Q: Which surface of the target does this nanobody cover?

A: The target is the UPF0250 protein MESMUL_06280 from Sutterellaceae, and the binder lies across a helix and the neighbouring strand at the end of its chain. All structures and effects on binding here are computed, not measured.

Q: The target sequence is: MASSDSEKLLKFPSLFPIKVVGVAREGFTSEIHACVLDLVPDFDPESLENRLSSKGNYQSVTVRVIAQSQEHLDQIYLALNKIDGVKFIL

The starting binder is: QVQLQESGGGLVEAGGSLRLSCLGSGLTSSFHTEGWFRQAPGKEREFVASIVRVIGLTNYADSVKGRFTISRDNAKNTVYLQMSSLKPEDTAVYYCAGFLPAGNSVWGQGTQVTVSS

Backbone model:
């Protein structure tokens, strides 16, 4: 049971849904889209999902990326975290 | 099947500290992100802290920055939330969550934290 977390369980290449949550603003979605395109040239922009919170103060953008390796996935997370207004990434 | 169980909640005086634990069972190493959320009476569940498993990237709600620390012990398959300088407004049920690559999330049952003035 404890030993199950000692090995690499993430497989690559694989599709990863990444949810980016931040302060709602004009340009938030397009900046995330541009960031992902730079790192994931085969990204399908029609797979992008955008939601506002019930009060409209926060925005959730989900991108579905095919990551080639752990390093690639890490680069995507680090780049997304630098976008202005991002509060957390899931 | 993956399950999460929180512990470490309780009653504490303002200014005090608590450490919450979230023990995972099953294939928890398949989470790519883990986190803590909280819900106070009459309020919506809110984000507290998250950690990306491999690179250790952490994020914190503004209200807890500098006071709370999220960490992970891979050997014990446990995520921690170290809470310091606690305030009455930190009173809530605290939930841990794990986020799977397939977009599903797993949630614990919650642990009550009550901060008295």
């Amino acid at each position: 049971m404890a030993s199950s977390d000692s090995e690499k369980l993430l497989k690559f290449p694989s599709l990863f849904p990444i949810k980016v949550v931040g302060v709602a603003r004009e340009g938030f979605t397009s900046e995330i889209h541009a960031c992902v395109l730079d790192l994931v040239p085969d990204f399908d922009p029609e797979s992008l999902e955008n939601r506002l919170s019930s009060k409209g103060n926060y925005q959730s953008v989900t991108v579905r990326v095919i990551a080639q390796s752990q390093e690639h996935l890490d680069q995507i997370y680090l780049a997304l975290n630098k976008i202005d207004g991002v509060k957390f990434i899931l | 099947q993956v399950q999460l169980q929180e512990s470490g909640g309780g009653l504490v005086e303002a200014g005090g500290s608590l450490r919450l634990s979230c023990l995972g069972s099953g294939l928890t190493s398949s989470f790519h992100t883990e986190g803590w959320f909280r819900q106070a009476p009459g309020k919506e569940r809110e984000f507290v802290a998250s950690i990306v498993r491999v690179i250790g990237l952490t994020n914190y709600a503004d209200s807890v920055k500098g006071r709370f620390t999220i960490s992970r012990d891979n050997a014990k398959n446990t995520v921690y939330l170290q809470m310091s300088s606690l305030k009455p407004e930190d009173t809530a049920v605290y939930y841990c969550a794990g986020f799977l690559p397939a977009g599903n999330s797993v949630w614990g049952q919650g642990t009550q934290v009550t901060v008295s003035s």

With both chains numbered sequentially, without antibody numbering, what touches what?

A: The binder's CDR2 follows the target helix from Gln70 to Asn81. CDR1 meets target Tyr77 and Leu90, CDR3 reaches Phe16, and the framework contacts Ser54, Lys87 and Phe88.

Q: After I55T+N59Y, how well does this binder bind?

A: Probably less well than the starting design. Binder Ile55 packs against target Asp74 and Leu78, while Asn59 hydrogen-bonds to target Asn81 and rests on Phe88. The variant has no reliable pose, so lost packing and a bulky ring are only possible causes.

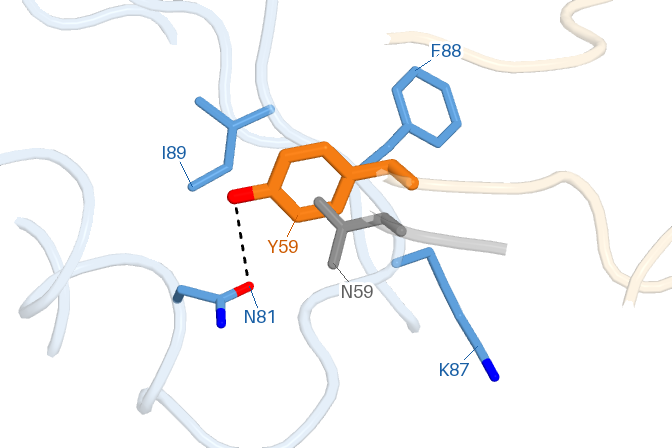
N59Y near target Asn81, Lys87 and Phe88, with the old side chain gray, the new one orange and target residues blue. Throughout, dashed lines are the polar contacts of just the one model drawn; some don't hold up in repeat predictions, and the text doesn't count them.

Q: Would S29T+T33D likely compromise the binder's hold?

A: Yes, it likely would. Binder Ser29 bonds to the backbone of target Ser4, and Thr33 sits against target Leu90. A charge beside that leucine may be costly, but the variant's placement is uncertain.

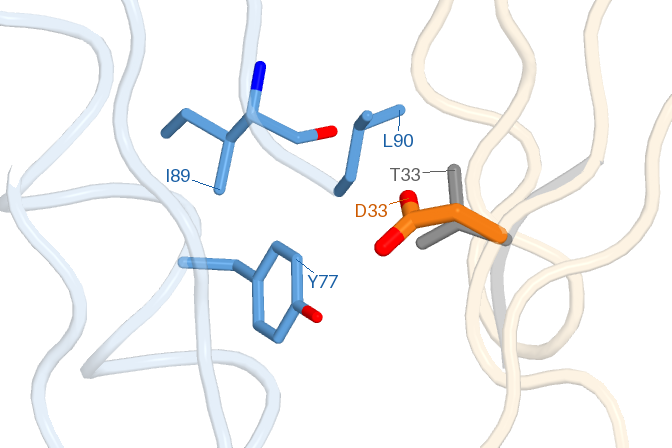
T33D near target Tyr77 and Leu90, overlaid on the earlier pose.

Q: Would S29T+N59D bind any differently from the running best?

A: Yes, more weakly by prediction, again without a dependable pose. Unlike the binder's Asn59, aspartate cannot donate a hydrogen bond to target Asn81, which may matter.

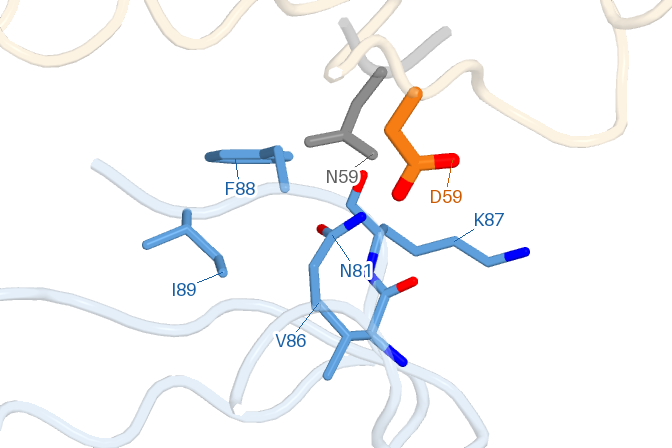
N59D near target Asn81, Lys87 and Phe88.

Q: How does L57I+F99M alter recognition of the target?

A: Predicted recognition worsens. Binder Leu57 leans on target Asn81, and Phe99 on target Leu90. Both replacements stay hydrophobic, so shape may matter, though the pose is too uncertain to tell.

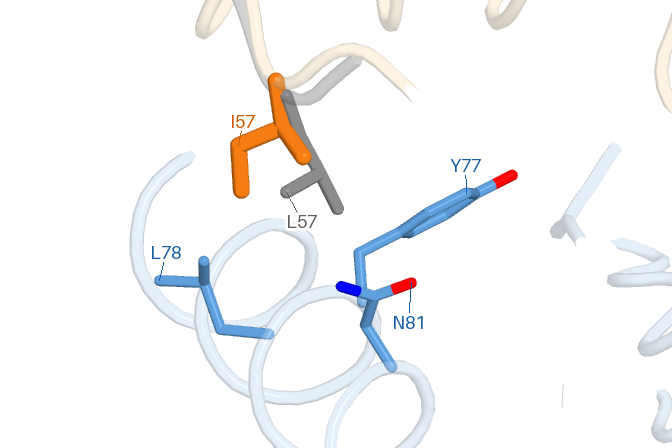
L57I near target Tyr77, Leu78 and Asn81, overlaid on the earlier pose.

Q: Is S29T+F99Y tolerated without loss of affinity?

A: Yes, with predicted affinity about unchanged. Binder Thr29 gives up the bond to target Ser4 and only grazes Leu9, while Tyr99 keeps a ring on target Leu90. The starting design remains the running best.

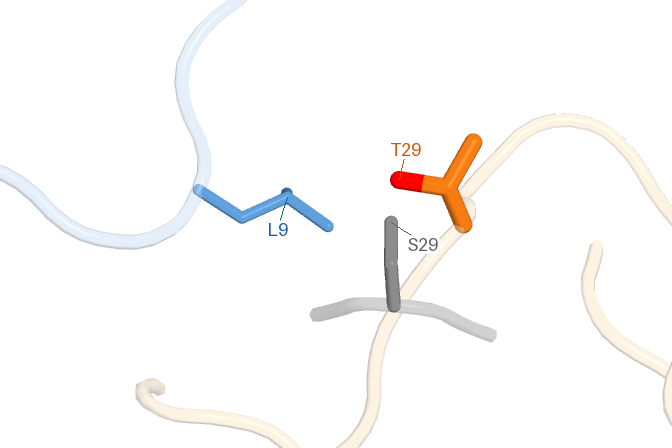
S29T near target Leu9, with the old binder overlaid on the new pose.

Q: After V54S+G103E, how well does it bind?

A: Probably far better, and both mutations carry forward. Binder Val54 simply packs on target Gln70, whereas serine adds hydrogen bonds to Gln70 and Asp74. In CDR3, Gly103 hardly reaches target Pro17, but glutamate packs there and forms a salt bridge with Arg64. Both supply partners for polar target groups, so either could drive the gain.

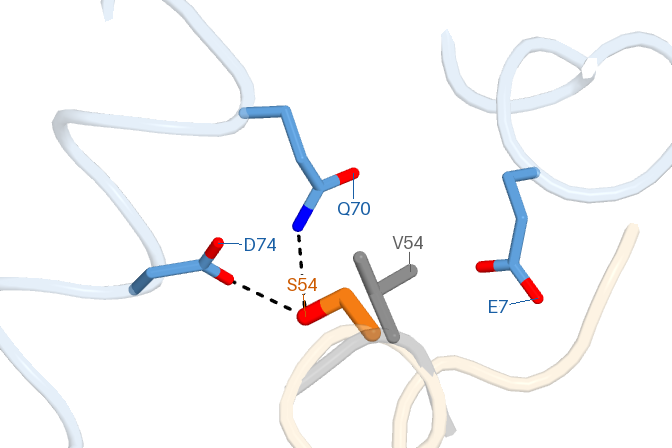
V54S near target Gln70 and Asp74.

Q: Would H32Y+S54T likely compromise the hold?

A: Unlikely; it probably tightens, making this the running best. Binder His32 hydrogen-bonds to target Tyr77. The longer tyrosine instead bonds to Asp74 and packs among Leu10, Leu73 and Tyr77, apparently suiting a greasy patch with an acidic edge. Binder Thr54 keeps the bond to target Asp74 but drops the one to Gln70, and binder Ser30 gains one to the backbone of target Lys8.

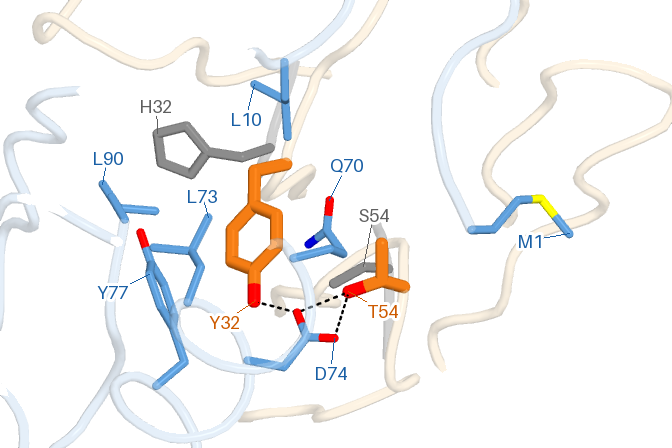
H32Y and S54T near target Leu10, Gln70, Leu73, Asp74 and Tyr77.

Q: Would L27D+Y32W bind any differently?

A: Yes, much more weakly in the prediction. Binder position 27 has no lasting contact with either side chain. Trp32 settles against target Pro17, Ile18, Tyr77 and Leu90 without bonding to Asp74, and binder Ser30 loses its backbone bond. A bigger ring may not make up for those polar links.

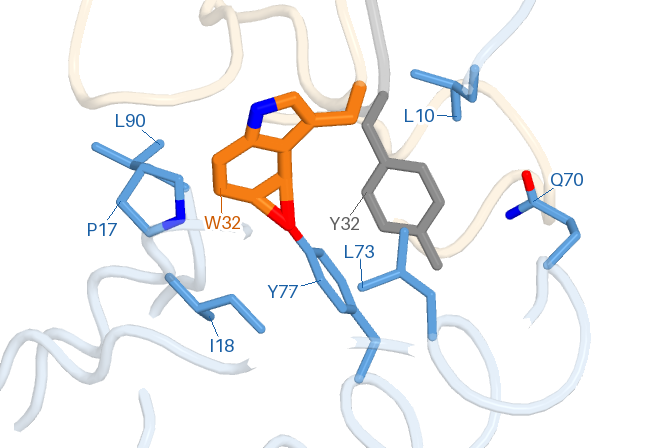
Y32W near target Pro17, Ile18, Tyr77 and Leu90.

Q: How does Y32K+I55V alter recognition?

A: Modelled recognition worsens, and the binder shifts. Its Lys32 leaves the tyrosine's site for target Phe16 and the backbone of Pro17. Binder Val55 retains isoleucine's partners, and Thr54 gains a bond to target Gln70, so losing the tyrosine seems the likelier cause.

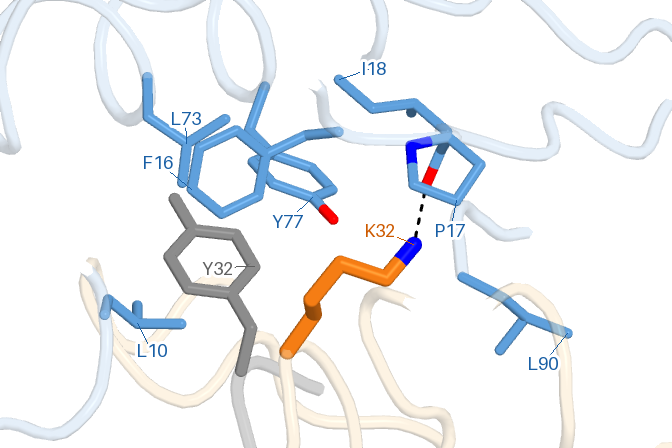
Y32K near target Phe16, Pro17 and Tyr77.

Q: Is Y32H+N59L tolerated without loss of affinity?

A: No, predicted affinity falls sharply. The binder moves, and its His32 only brushes target Tyr77. Binder Leu59 packs on target Ile89, abandoning Lys87, Phe88 and the hydrogen bond to Asn81. Binder Ser30's bond goes too, so several anchors disappear together.

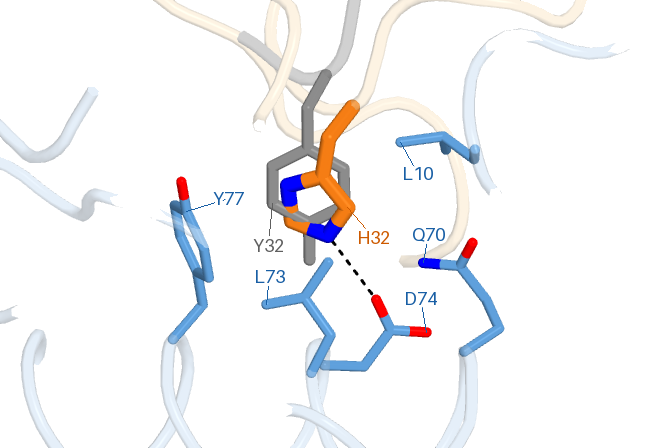
Y32H near target Leu73, Asp74 and Tyr77.

Q: After T33I, how well does it bind?

A: Probably better, and the mutation is kept. Binder Thr33 packs only on target Leu90, while isoleucine also reaches Tyr77. This lone change replaces a hydroxyl with a larger nonpolar branch, which plausibly fills the hydrophobic space between them.

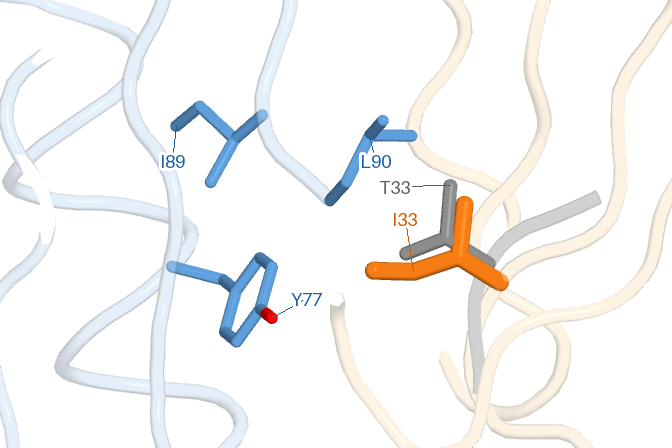
T33I near target Tyr77 and Leu90.

Q: Would F99Y+L100F likely compromise the hold?

A: Yes, probably. Binder Tyr99 still lies on target Leu90, and Phe100 loses leucine's faint touch on target Leu10. Such small contact changes do not explain the decline.

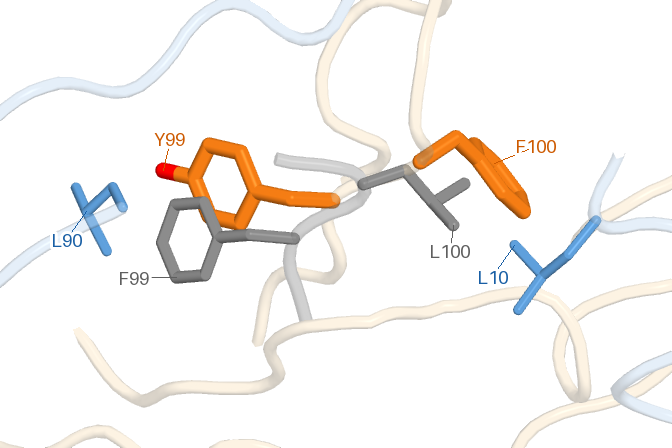
F99Y and L100F near target Leu10 and Leu90.

Q: Would G26N+P101L bind any differently?

A: Yes, it is expected to bind more weakly. Binder position 26 stays out of steady contact, while Leu101 keeps proline's partner, target Phe16, and adds Leu10. The contacts offer no reason, though replacing glycine or proline can change a loop's preferred shape.

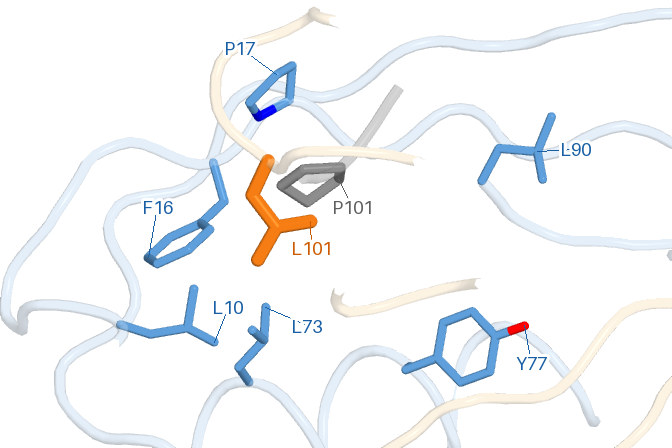
P101L near target Leu10 and Phe16.

Q: How does I33L+T54S alter recognition?

A: Predicted recognition worsens greatly. Binder Leu33 holds target Leu90 but loses Tyr77, and binder Tyr32 loses its bond to target Asp74. Ser54 regains a bond to target Gln70 and belongs to an earlier improvement, so suspicion falls on leucine's different branching.

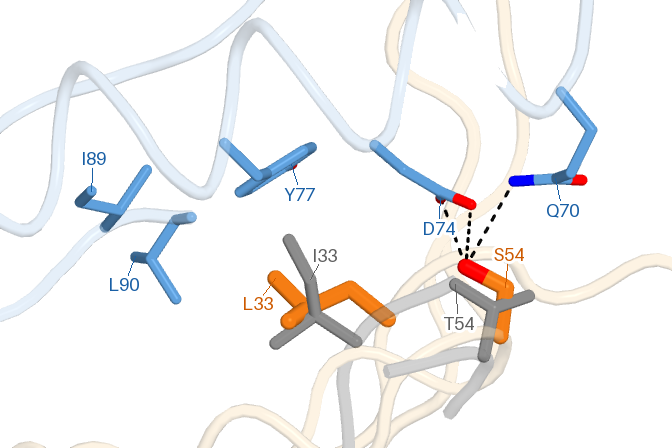
I33L and T54S near target Gln70, Asp74, Tyr77 and Leu90.

Q: Is L57G+P101R tolerated without loss of affinity?

A: No, much of the computed affinity is lost. Binder Gly57 gives up packing on target Leu78 and Asn81, while binder Val52, Ile55 and Asn59 gain contacts with target Tyr77. Arg101 lies against target Phe16 and Pro17. A looser CDR2 or a charge on that nonpolar patch could be responsible.

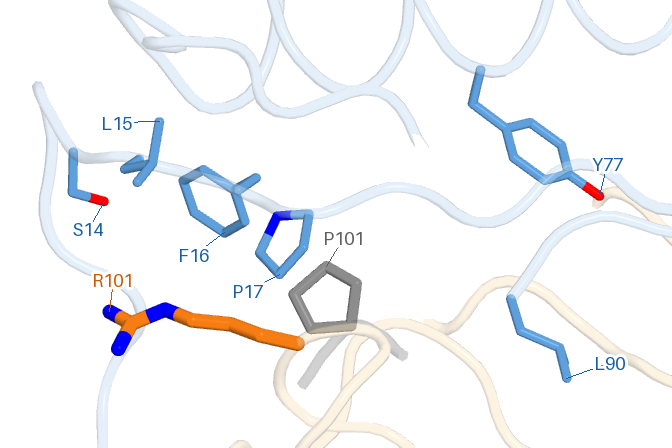
P101R near target Phe16 and Pro17.

Q: After T28R+I33F, how well does it bind?

A: Probably far less well. Binder Arg28 trades threonine's light touch on target Lys8 for packing on Asp5. Binder Phe33 keeps target Tyr77 and Leu90, but binder Asn59 slips off target Lys87. The ring may be too bulky, although its effect is not isolated.

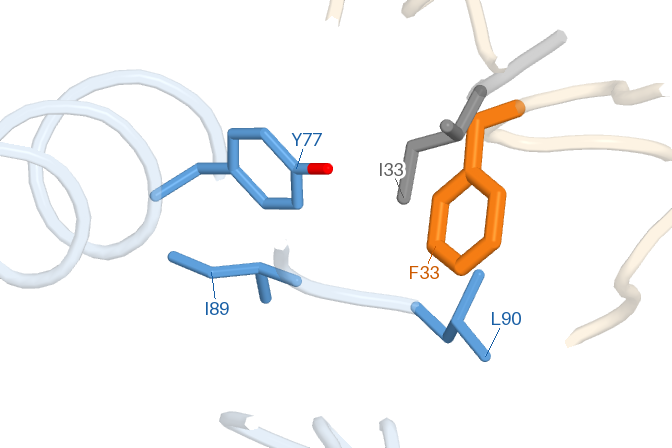
I33F near target Tyr77 and Leu90.

Q: Would G26A+S30G+S50K likely compromise the hold?

A: Yes, likely severely. Binder Ala26 makes no steady contact, and Gly30 loses serine's slight contact with target Lys8. Binder Lys50 presses on target Phe88, which serine only skims, and binder Leu57 loses target Leu78. Crowding by the lysine is one possibility.

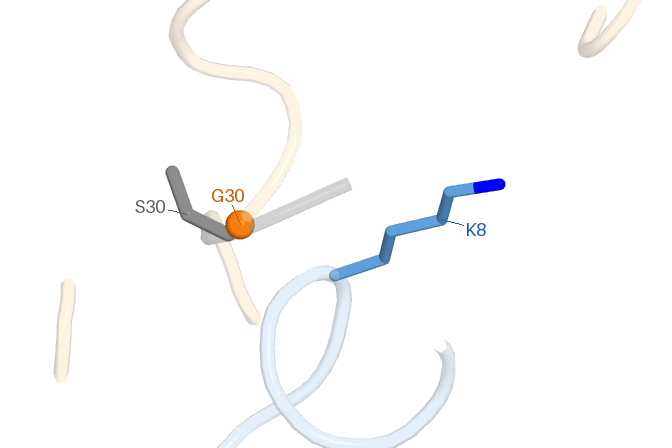
S30G near target Lys8.

Q: Would S30L+L100F+P101N bind any differently?

A: Yes, more strongly by prediction, and all three carry forward. Binder Leu30 turns serine's glancing contacts into packing on target Lys8 and Leu9. Phe100 just grazes target Phe16, while Asn101 packs on Phe16 and Pro17. Binder Tyr32 exchanges target Leu10 for Phe16, and binder Ala102 gains packing on target Ile18 and a backbone-to-backbone hydrogen bond with Pro17. Removing proline may let CDR3 settle along this strand, but other replacements there accompany losses, so the credit stays with the combination.

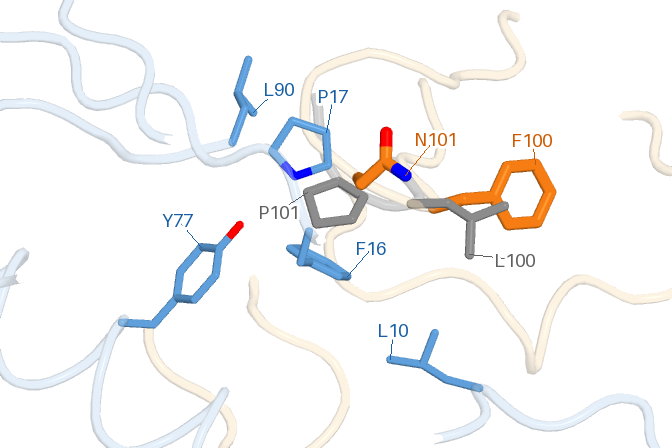
P101N and L100F near target Leu10, Phe16 and Pro17.

Q: How does L57T alter recognition?

A: Predicted recognition is essentially unchanged, and the running best keeps Leu57. Binder Thr57 trades target Leu78 and Asn81 for Tyr77. Binder Val52 also packs on that tyrosine, and Asn59 bonds to it while leaving target Lys87, so gains may offset losses.

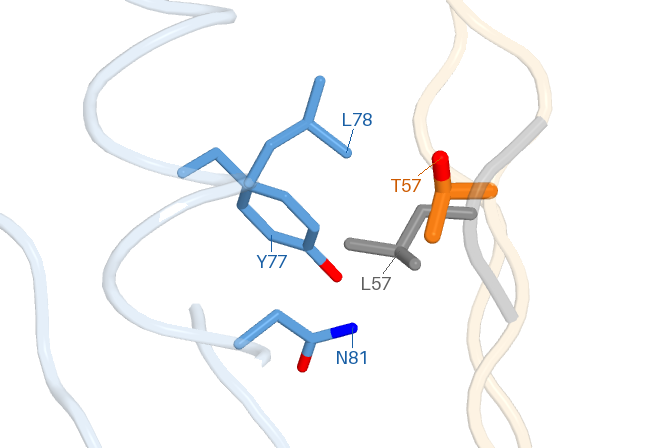
L57T near target Tyr77, Leu78 and Asn81.

Q: Which design is best overall?

A: The one carrying S30L+H32Y+T33I+V54T+L100F+P101N+G103E, which has a confidently modelled interface and is predicted to bind far better than the start.

Its sequence is: QVQLQESGGGLVEAGGSLRLSCLGSGLTSLFYIEGWFRQAPGKEREFVASIVRTIGLTNYADSVKGRFTISRDNAKNTVYLQMSSLKPEDTAVYYCAGFFNAENSVWGQGTQVTVSS

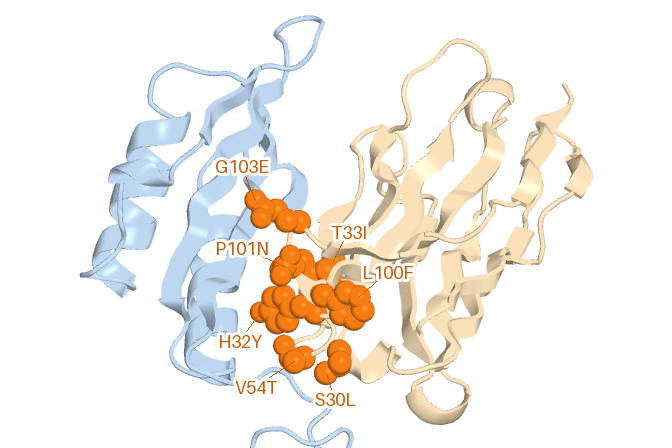
The final complex, with the target pale blue, the binder pale orange and side chains that differ from the start as orange spheres.

Q: What does this target want from a binder?

A: The predictions favor hydrophobic packing around target Tyr77 and Leu90, edged with polar bonds. Binder Ile33 spans those two residues, the best isolated evidence, and Phe99 adds cover on Leu90. Tyrosine at binder position 32 and a small hydroxyl side chain at 54 both bond to target Asp74, while binder Asn59 pairs with target Asn81.

Further out, the favored design puts Leu30 on target Lys8 and Leu9, Asn101 and Ala102 along target Phe16 to Lys19, and an acid at 103 beside target Arg64. Binder position 57 accepts leucine or threonine.

The predictions argue against replacing binder Tyr32 or Asn59, and against aspartate, leucine or phenylalanine at 33, though those mutations all come paired with others. Extra contacts alone do not ensure stronger predicted binding.